Substitutions in a nanobody against the UPF0342 protein HPY66_3350

A histidine stood partway along one helix of the UPF0342 protein HPY66_3350, from Bacillota, among methionine, leucine and tyrosine side chains. A 112-residue nanobody was modelled against this largely helical site. All structures here were predictions, and every change in binding was a computer's estimate rather than a measurement.

Target sequence, possibly one domain of the protein: MNPYDIAHQLARTLKDSPEYKEYRELKKVVDADEEKKKIVEDFRKKQYELQTMKAMGQDIGEGEMEKLHYLYNLASMDENIKSLIRAEQRLGQLLTDIYKIIGDALKPEEQI

Starting nanobody: EVQLVESGGGLVQAGGSLRLSCVASGINIGGNLLAWYRQPPGNERDWVATIWQIQLYYADSVKGRFTVSRDNAKNTLYLQMNSLEPEDTATYYCWDGLDNIWGQGTLVTVSS

In silico complex, binder last:
């Protein structure tokens, strides 16, 4: 059995996971409501703008962070959006845990 | 049931250092957008620093002197404050943006 066969099995398992299914269902609920969809889009856009500015070495002003905090808090006031954010965190943690298992297995010992 | 509790404030001479802690209970803070704010005497609450996932952001007034960090195992947010100035005198609050929860605050007084 080669790594590609196992990777395909892992991908199928992830698509059937409770974490991914919950994420998909909550995203459908949020995307079906144009007002909620826009709140998430505005928050996501600001997130990407700040990440890009930081990657380019730009200073992040207090006004930019105030806007991000406002958008994040606004999103969190809606129960469906809040649940979506938590579902994304759980799915993200699952993926992080898998990457860590792989990374630890391939990590050379620093004994040498 | 859900609480954030700050500690580590006190009186310190200008040029000194303090480390603030914010311990969360009733929630898992991993991955959340978390921030430190401060309220100088007689003034409004000002943004200090934000940690979100692996991204760190700082207000210009504290950049290079303060470091925000998180220990997920201890469910604790930290603020390391170095080269303190009298202008840093304030009550410091931690904030969880997902749940919109504030701590009670911890007073930092920086004397000349």
């Amino acid at each position: 059995m080669n790594p590609y066969d196992i990777a395909h099995q892992l991908a199928r398992t992830l698509k059937d996971s409770p974490e991914y299914k919950e994420y998909r269902e909550l995203k459908k609920v949020v995307d079906a409501d144009e007002e909620k969809k826009k709140i998430v889009e505005d928050f996501r856009k600001k997130q990407y703008e700040l990440q890009t500015m930081k990657a380019m070495g730009q200073d992040i002003g207090e006004g930019e962070m105030e806007k991000l905090h406002y958008l994040y808090n606004l999103a969190s006031m809606d129960e469906n959006i809040k649940s979506l954010i938590r579902a994304e965190q759980r799915l993200g943690q699952l993926l992080t845990d898998i990457y860590k298992i792989i990374g630890d297995a391939l990590k050379p010992e620093e004994q040498i | 049931e859900v609480q954030l509790v700050e500690s580590g404030g006190g009186l310190v001479q200008a040029g000194g250092s303090l480390r603030l802690s914010c311990v969360a209970s009733g929630i898992n803070i991993g991955g959340n957008l978390l921030a430190w704010y401060r309220q100088p005497p007689g003034n409004e609450r000002d943004w200090v620093a934000t940690i979100w996932q692996i991204q760190l952001y700082y207000a210009d007034s504290v950049k290079g002197r303060f470091t925000v960090s998180r220990d997920n195992a201890k469910n604790t947010l930290y603020l390391q404050m170095n080269s303190l100035e009298p202008e840093d005198t304030a009550t410091y609050y931690c904030w969880d943006g997902l749940d919109n929860i504030w701590g009670q605050g911890t007073l930092v007084t920086v004397s000349s």

Residues are numbered sequentially along each chain, without an antibody numbering scheme. At the outset, the target's His69 was surrounded by the nanobody's Leu33, Tyr37, Trp47, Thr50 and Trp95. CDR2 reached toward the target's Phe43 and Lys54, and CDR3 toward its Lys82 and Arg86. Each variant was built on and compared with the best design so far, called the template.

1. With p.Leu98Tyr in CDR3, computed binding was essentially unchanged, and the template stayed. Like leucine, the tyrosine lay against the target's Tyr72, Lys82, Ile85 and Arg86. It traded a backbone hydrogen bond to the target's Ser76 for a bond to the backbone of Lys82, while the nanobody's Asp99 lost its salt bridge to Arg86. The patch seemed to accept a ring without rewarding it.

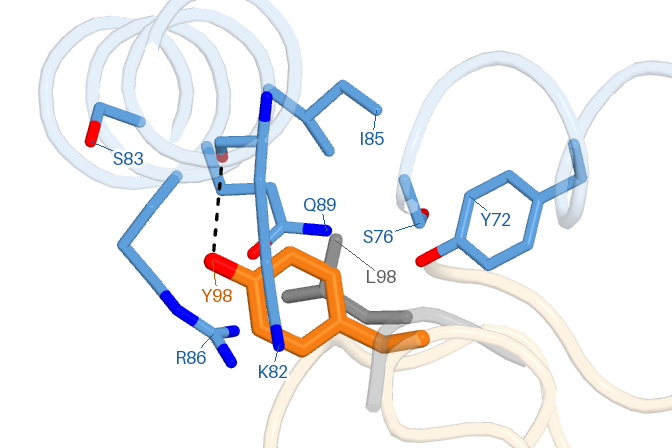
The p.Leu98Tyr substitution beside target Tyr72, Lys82, Ile85 and Arg86, with the old side chain gray, the new one orange and target residues blue. The close-ups each come from a single predicted structure, whose polar contacts are dashed; only those that persist from model to model count as bonds in the text.

2. The combination p.Asn32Arg/p.Thr50Arg/p.Ala59Leu was predicted to destabilize the complex severely and was dropped. No reliable binding arrangement emerged. In the template, Asn32 had hydrogen-bonded to the target's Gln89, Thr50 had touched its Met65 and bonded to its His69, and Ala59 had made no lasting contact. A long, charged arginine may have crowded the space around Thr50, but no substitution could be blamed individually.

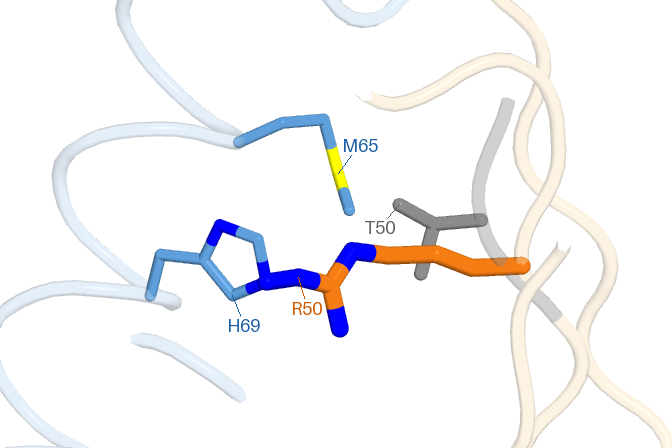
The p.Thr50Arg substitution with target Met65 and His69.

3. After p.Tyr57Trp in CDR2, the modelled interface improved, and this variant became the template. Tyrosine had rested on the target's Lys54, Ile60 and Met65. Tryptophan kept the latter two and exchanged Lys54 for Leu50 and Gln51, and the nanobody's Gln55 also settled against Gln51. The broader indole ring probably covered this mostly nonpolar patch more fully.

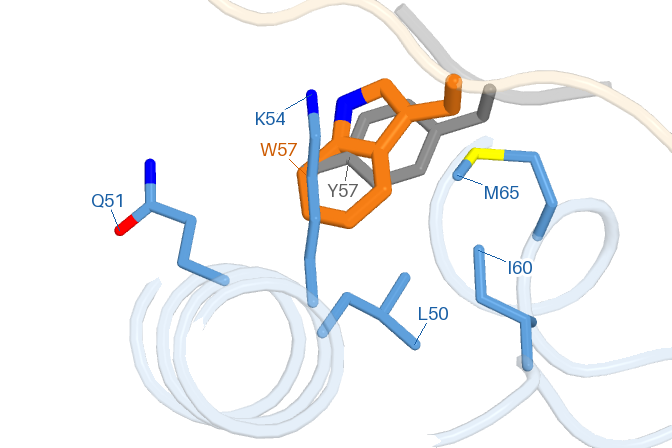
The p.Tyr57Trp substitution among target Leu50, Gln51, Lys54, Ile60 and Met65.

4. The variant p.Asn32Ser/p.Trp52Ser/p.Leu56Trp underperformed in silico and was set aside. Ser32 lost the hydrogen bond to the target's Gln89. Trp52 had spanned the target's Phe43, Gln47, Leu68 and Tyr72, whereas serine only grazed Gln47. Trp56 merely preserved the backbone bond to the target's Lys54. Uncovering the aromatic surface beside position 52 was a plausible cost, though that change was not tested alone.

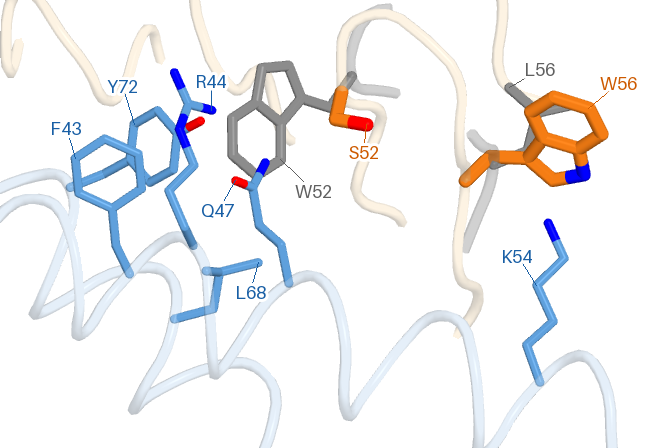
The p.Trp52Ser/p.Leu56Trp substitutions with target Phe43, Gln47, Lys54, Leu68 and Tyr72.

5. In CDR2, p.Gln55Asp was predicted to be harmless but no real help, so glutamine remained. Aspartate kept the contact with the target's Gln51, added a hydrogen bond to it and formed a salt bridge with the target's Lys54. The cost of stripping water from these polar groups may have cancelled what their pairing gained.

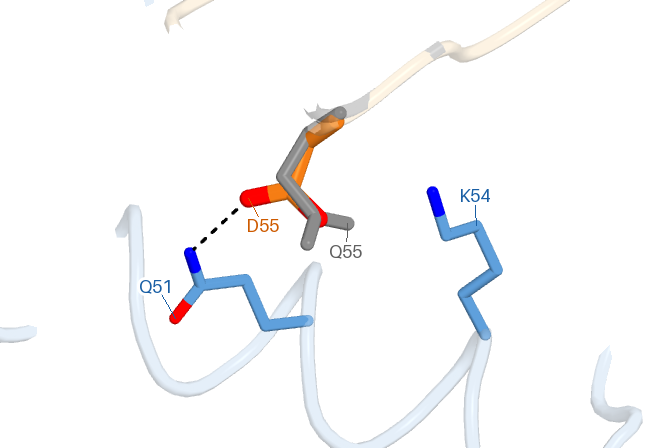
The p.Gln55Asp substitution beside target Gln51 and Lys54.

6. Computed binding went up with p.Gly30Ser/p.Asn32Ile/p.Leu98Met, and all three were carried forward. Ser30, like glycine, only skimmed the target, and Ile32 gave up the bond to the target's Gln89 for faint contacts with Tyr72 and Arg86. Met98 lost leucine's backbone bond to the target's Ser76 but lay along Tyr72, Lys82, Ile85 and now Arg86. The backbones of the nanobody's Asn28 and Leu33 gained bonds to Arg86 and Tyr72, respectively, although its Asp99 lost the salt bridge to Arg86. A resettling of CDR1 or methionine's flexible packing could have contributed, and the credit could not be divided.

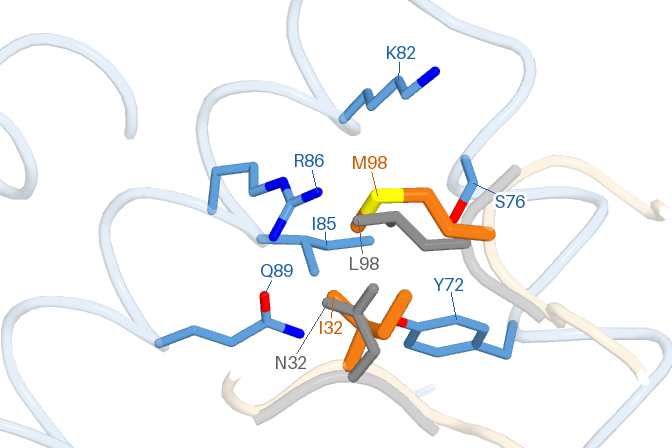
The p.Leu98Met/p.Asn32Ile substitutions near target Tyr72, Lys82, Ile85, Arg86 and Gln89.

7. The CDR2 substitution p.Trp52Lys was predicted to stabilize the complex and gave the next template. Lysine kept tryptophan's contacts with the target's Phe43 and Tyr72 but lost Gln47. In CDR1, Asn28 moved its backbone bond from the target's Arg86 to Gln89, and Ser30 also bonded to Gln89. Lysine's long aliphatic stem could reach aromatic rings that serine had not, and its slimmer shape may have let CDR1 sit better.

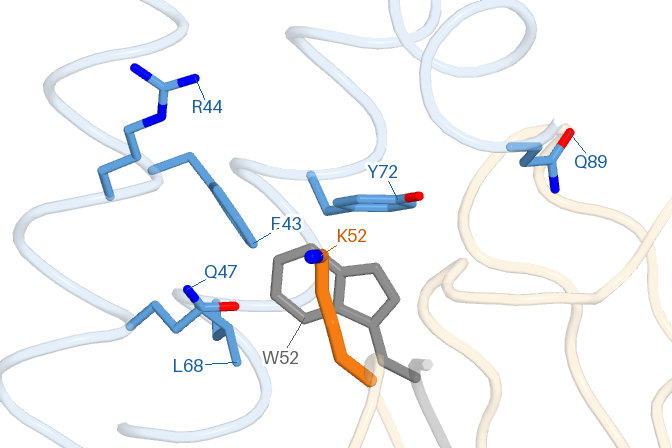
The p.Trp52Lys substitution with target Phe43, Gln47, Leu68 and Tyr72.

8. Introducing p.Ile32Leu in CDR1 left the modelled interface about as good as before, and isoleucine was retained. Isoleucine had brushed the target's Tyr72, Ile85 and Gln89, while leucine settled on Gln89. The nanobody's Lys52 also gained a hydrogen bond to the target's Gln47. These additions brought no clear predicted benefit, suggesting little preference between the two isomers.

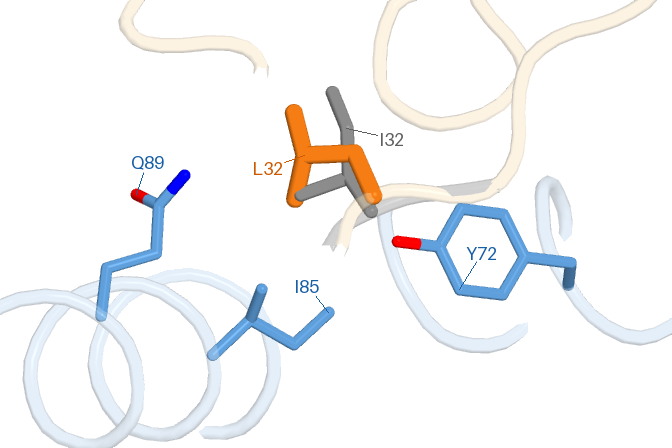
The p.Ile32Leu substitution near target Tyr72, Ile85 and Gln89.

9. For p.Ala35Ile, computed binding went down sharply, and alanine stayed. Alanine had hardly reached the target's His69, whereas isoleucine pressed against it. Meanwhile, the nanobody's Asn28 and Ser30 lost their backbone bonds to the target's Gln89. The branched side chain probably overfilled the space around the histidine and shifted the nanobody, so the closer contact came at a price elsewhere.

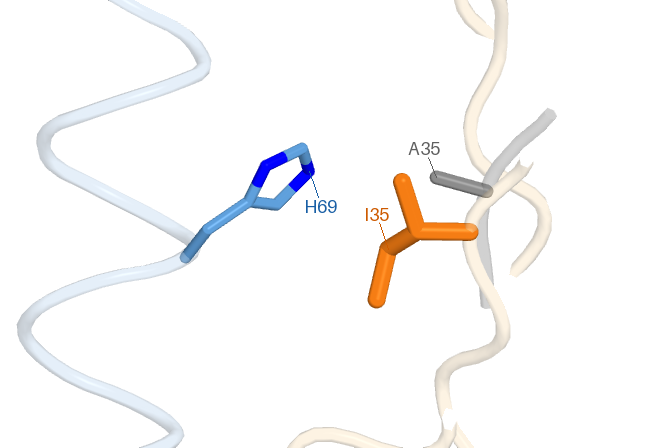
The p.Ala35Ile substitution beside target His69.

10. In CDR3, p.Trp95Ser was predicted to be very harmful and was not kept. The tryptophan had lain against the target's His69, and with serine the nanobody could not be placed with any certainty. Removing the indole probably took away one wall of the enclosure around the histidine, and perhaps some support for CDR3 itself.

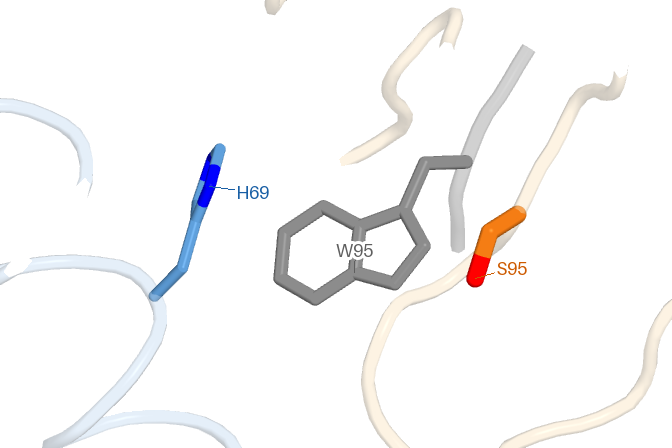
The p.Trp95Ser substitution with target His69.

11. The modelled interface deteriorated with p.Leu33Tyr in CDR1, leaving the template in place. Leucine had nestled against the target's Leu68, His69 and Tyr72, with a backbone bond to Tyr72. Tyrosine reached the target's Phe43 and bonded to its Gln47, but lost His69 and the backbone bond. The nanobody's Asn28 also let go of the target's Gln89. The longer ring appeared to fit this spot less well than a compact aliphatic group.

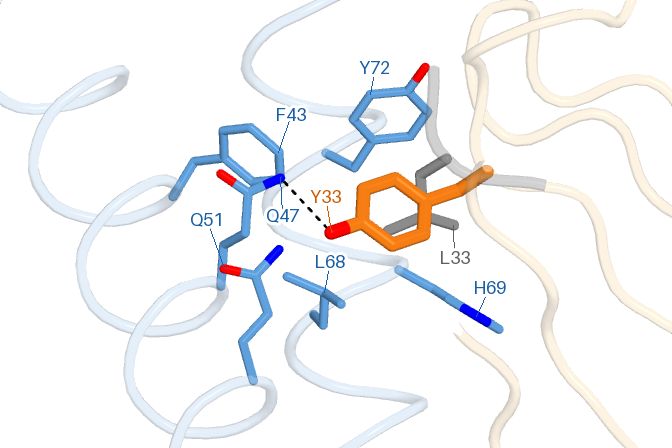
The p.Leu33Tyr substitution among target Phe43, Gln47, Leu68, His69 and Tyr72.

12. The variant p.Trp57Leu underperformed badly in silico and was discarded. In this template the tryptophan covered the target's Leu50, Met65 and Leu68, and leucine yielded no trustworthy model of the complex. Together with the earlier gain of tryptophan over tyrosine, this suggested that the patch needed a broad, flat ring and that hydrophobicity alone was insufficient.

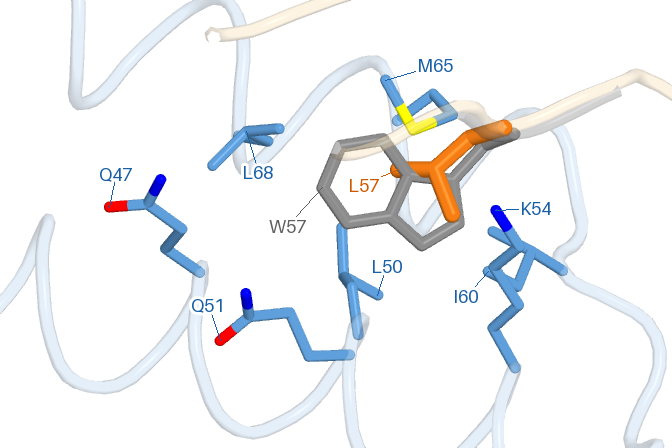
The p.Trp57Leu substitution with target Leu50, Ile60, Met65 and Leu68.

13. With p.Gly97Asn in CDR3, computed binding went down, so glycine was kept. Asparagine preserved glycine's backbone bond to the target's Asn73, touched His69 and Tyr72, and bonded to the backbone of His69. However, the nanobody's Asn100 came away from Asn73. The added contacts did not explain the decline, which may have reflected crowding or strain in a loop suited to glycine.

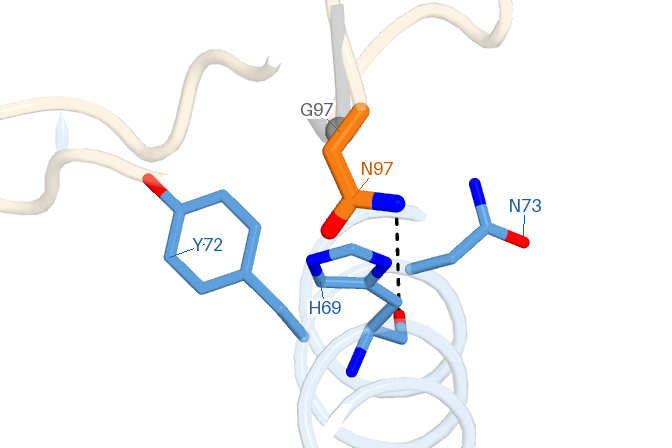
The p.Gly97Asn substitution beside target His69, Tyr72 and Asn73.

14. In CDR1, p.Leu33Pro was predicted to destabilize the complex greatly and was rejected. No dependable complex was obtained, so the template's contacts with the target's Leu68, His69 and Tyr72 had no counterpart to compare. Proline is shorter than leucine, restricts the backbone and lacks an amide hydrogen. It could therefore have disturbed both the packing and the backbone bond to Tyr72.

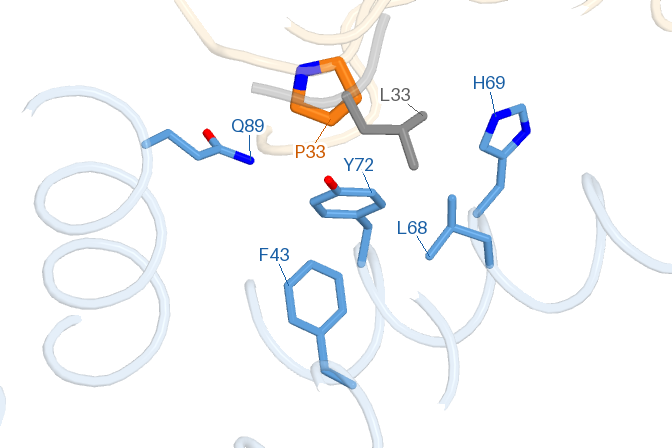
The p.Leu33Pro substitution near target Leu68, His69 and Tyr72.

15. The CDR2 variant p.Leu56Ile performed much like the template in silico and did not replace it. Both residues bonded to the target's Lys54 through the backbone, and the neighbouring Trp57 of the nanobody gained contact with that lysine. Since leucine, isoleucine and the earlier tryptophan all made the same bond, the side chain here seemed to contribute little directly.

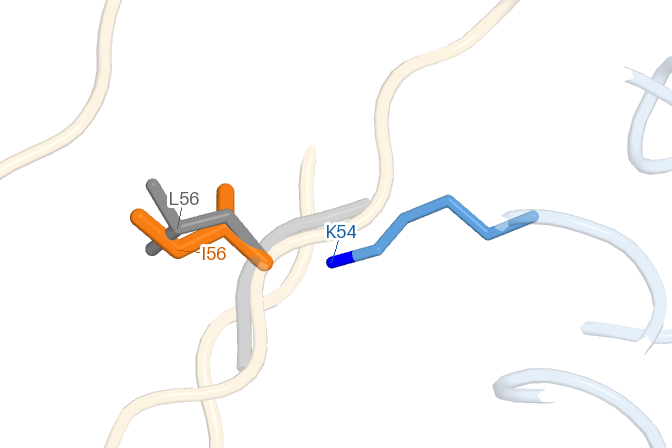
The p.Leu56Ile substitution beside target Lys54.

16. Computed binding fell steeply with p.Gly97Tyr, and the template was unchanged. Glycine had brought the CDR3 backbone close enough to bond with the target's Asn73, while tyrosine left the position of the nanobody unresolved. A rigid ring probably could not be accommodated so near the target's helix.

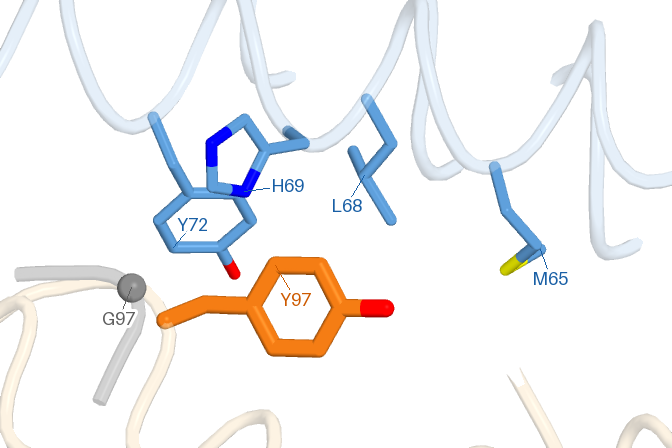
The p.Gly97Tyr substitution with target Met65, Leu68, His69 and Tyr72.

17. With p.Gly97Arg, the modelled interface deteriorated markedly, and glycine again stayed. Arginine lay against the target's His69 and Tyr72 but lost the backbone bond to Asn73. The nanobody's Trp95 parted from His69, its Asn100 from Asn73, and its Gln55 from the target's Lys54. The side chain seemed to wedge CDR3 away, consistent with both large residues faring worse here than asparagine.

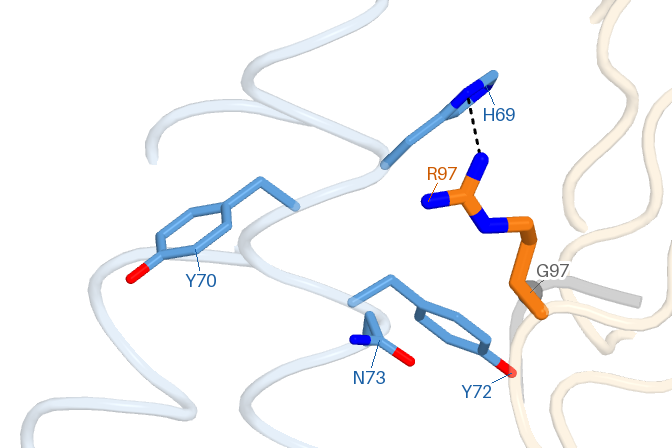
The p.Gly97Arg substitution among target His69, Tyr70, Tyr72 and Asn73.

The best design was variant 7, which carried p.Gly30Ser/p.Asn32Ile/p.Trp52Lys/p.Tyr57Trp/p.Leu98Met. It far outperformed the starting nanobody in silico, and its interface was predicted with confidence.

Final nanobody: EVQLVESGGGLVQAGGSLRLSCVASGINISGILLAWYRQPPGNERDWVATIKQIQLWYADSVKGRFTVSRDNAKNTLYLQMNSLEPEDTATYYCWDGMDNIWGQGTLVTVSS

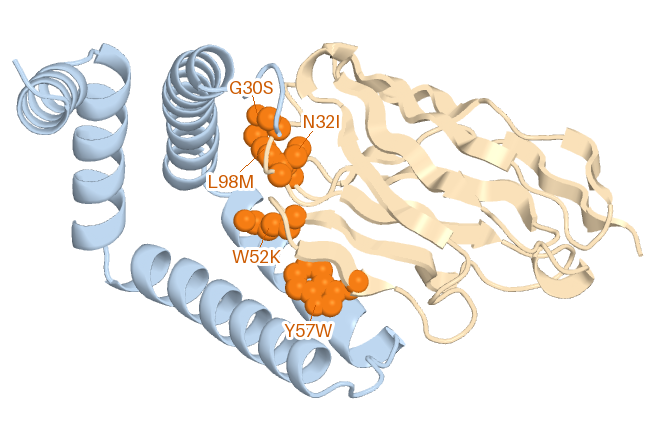
The whole final complex, with the target pale blue, the nanobody pale orange and the side chains that differ from the start as orange spheres.

The predictions favored a close but uncrowded fit around the target's His69 and Tyr72. On the nanobody, this meant a compact aliphatic leucine at 33, a small alanine at 35, a broad tryptophan at 95 and glycine at 97. Tyr37 and Thr50 supplied hydrogen bonds to the histidine, although neither was tested alone. The target's Leu50, Met65 and Leu68 were best served by tryptophan at nanobody position 57, and its Phe43 and Tyr72 by a long, slender lysine at 52.

Farther out, the favored design had CDR1 backbone bonds to the target's Gln89, a flexible methionine at 98 along its Lys82, Ile85 and Arg86, and salt bridges from nanobody Asp99 and Lys63 to target Lys82 and Asp59, respectively. Nanobody positions 32, 55, 56 and 98 each tolerated an alternative without predicted gain. The predictions argued against adding bulk at 35 or 97, placing tyrosine or proline at 33, and removing the rings at 57 or 95. Extra contacts near the histidine were of no predicted value when they displaced those already holding the loops against the target.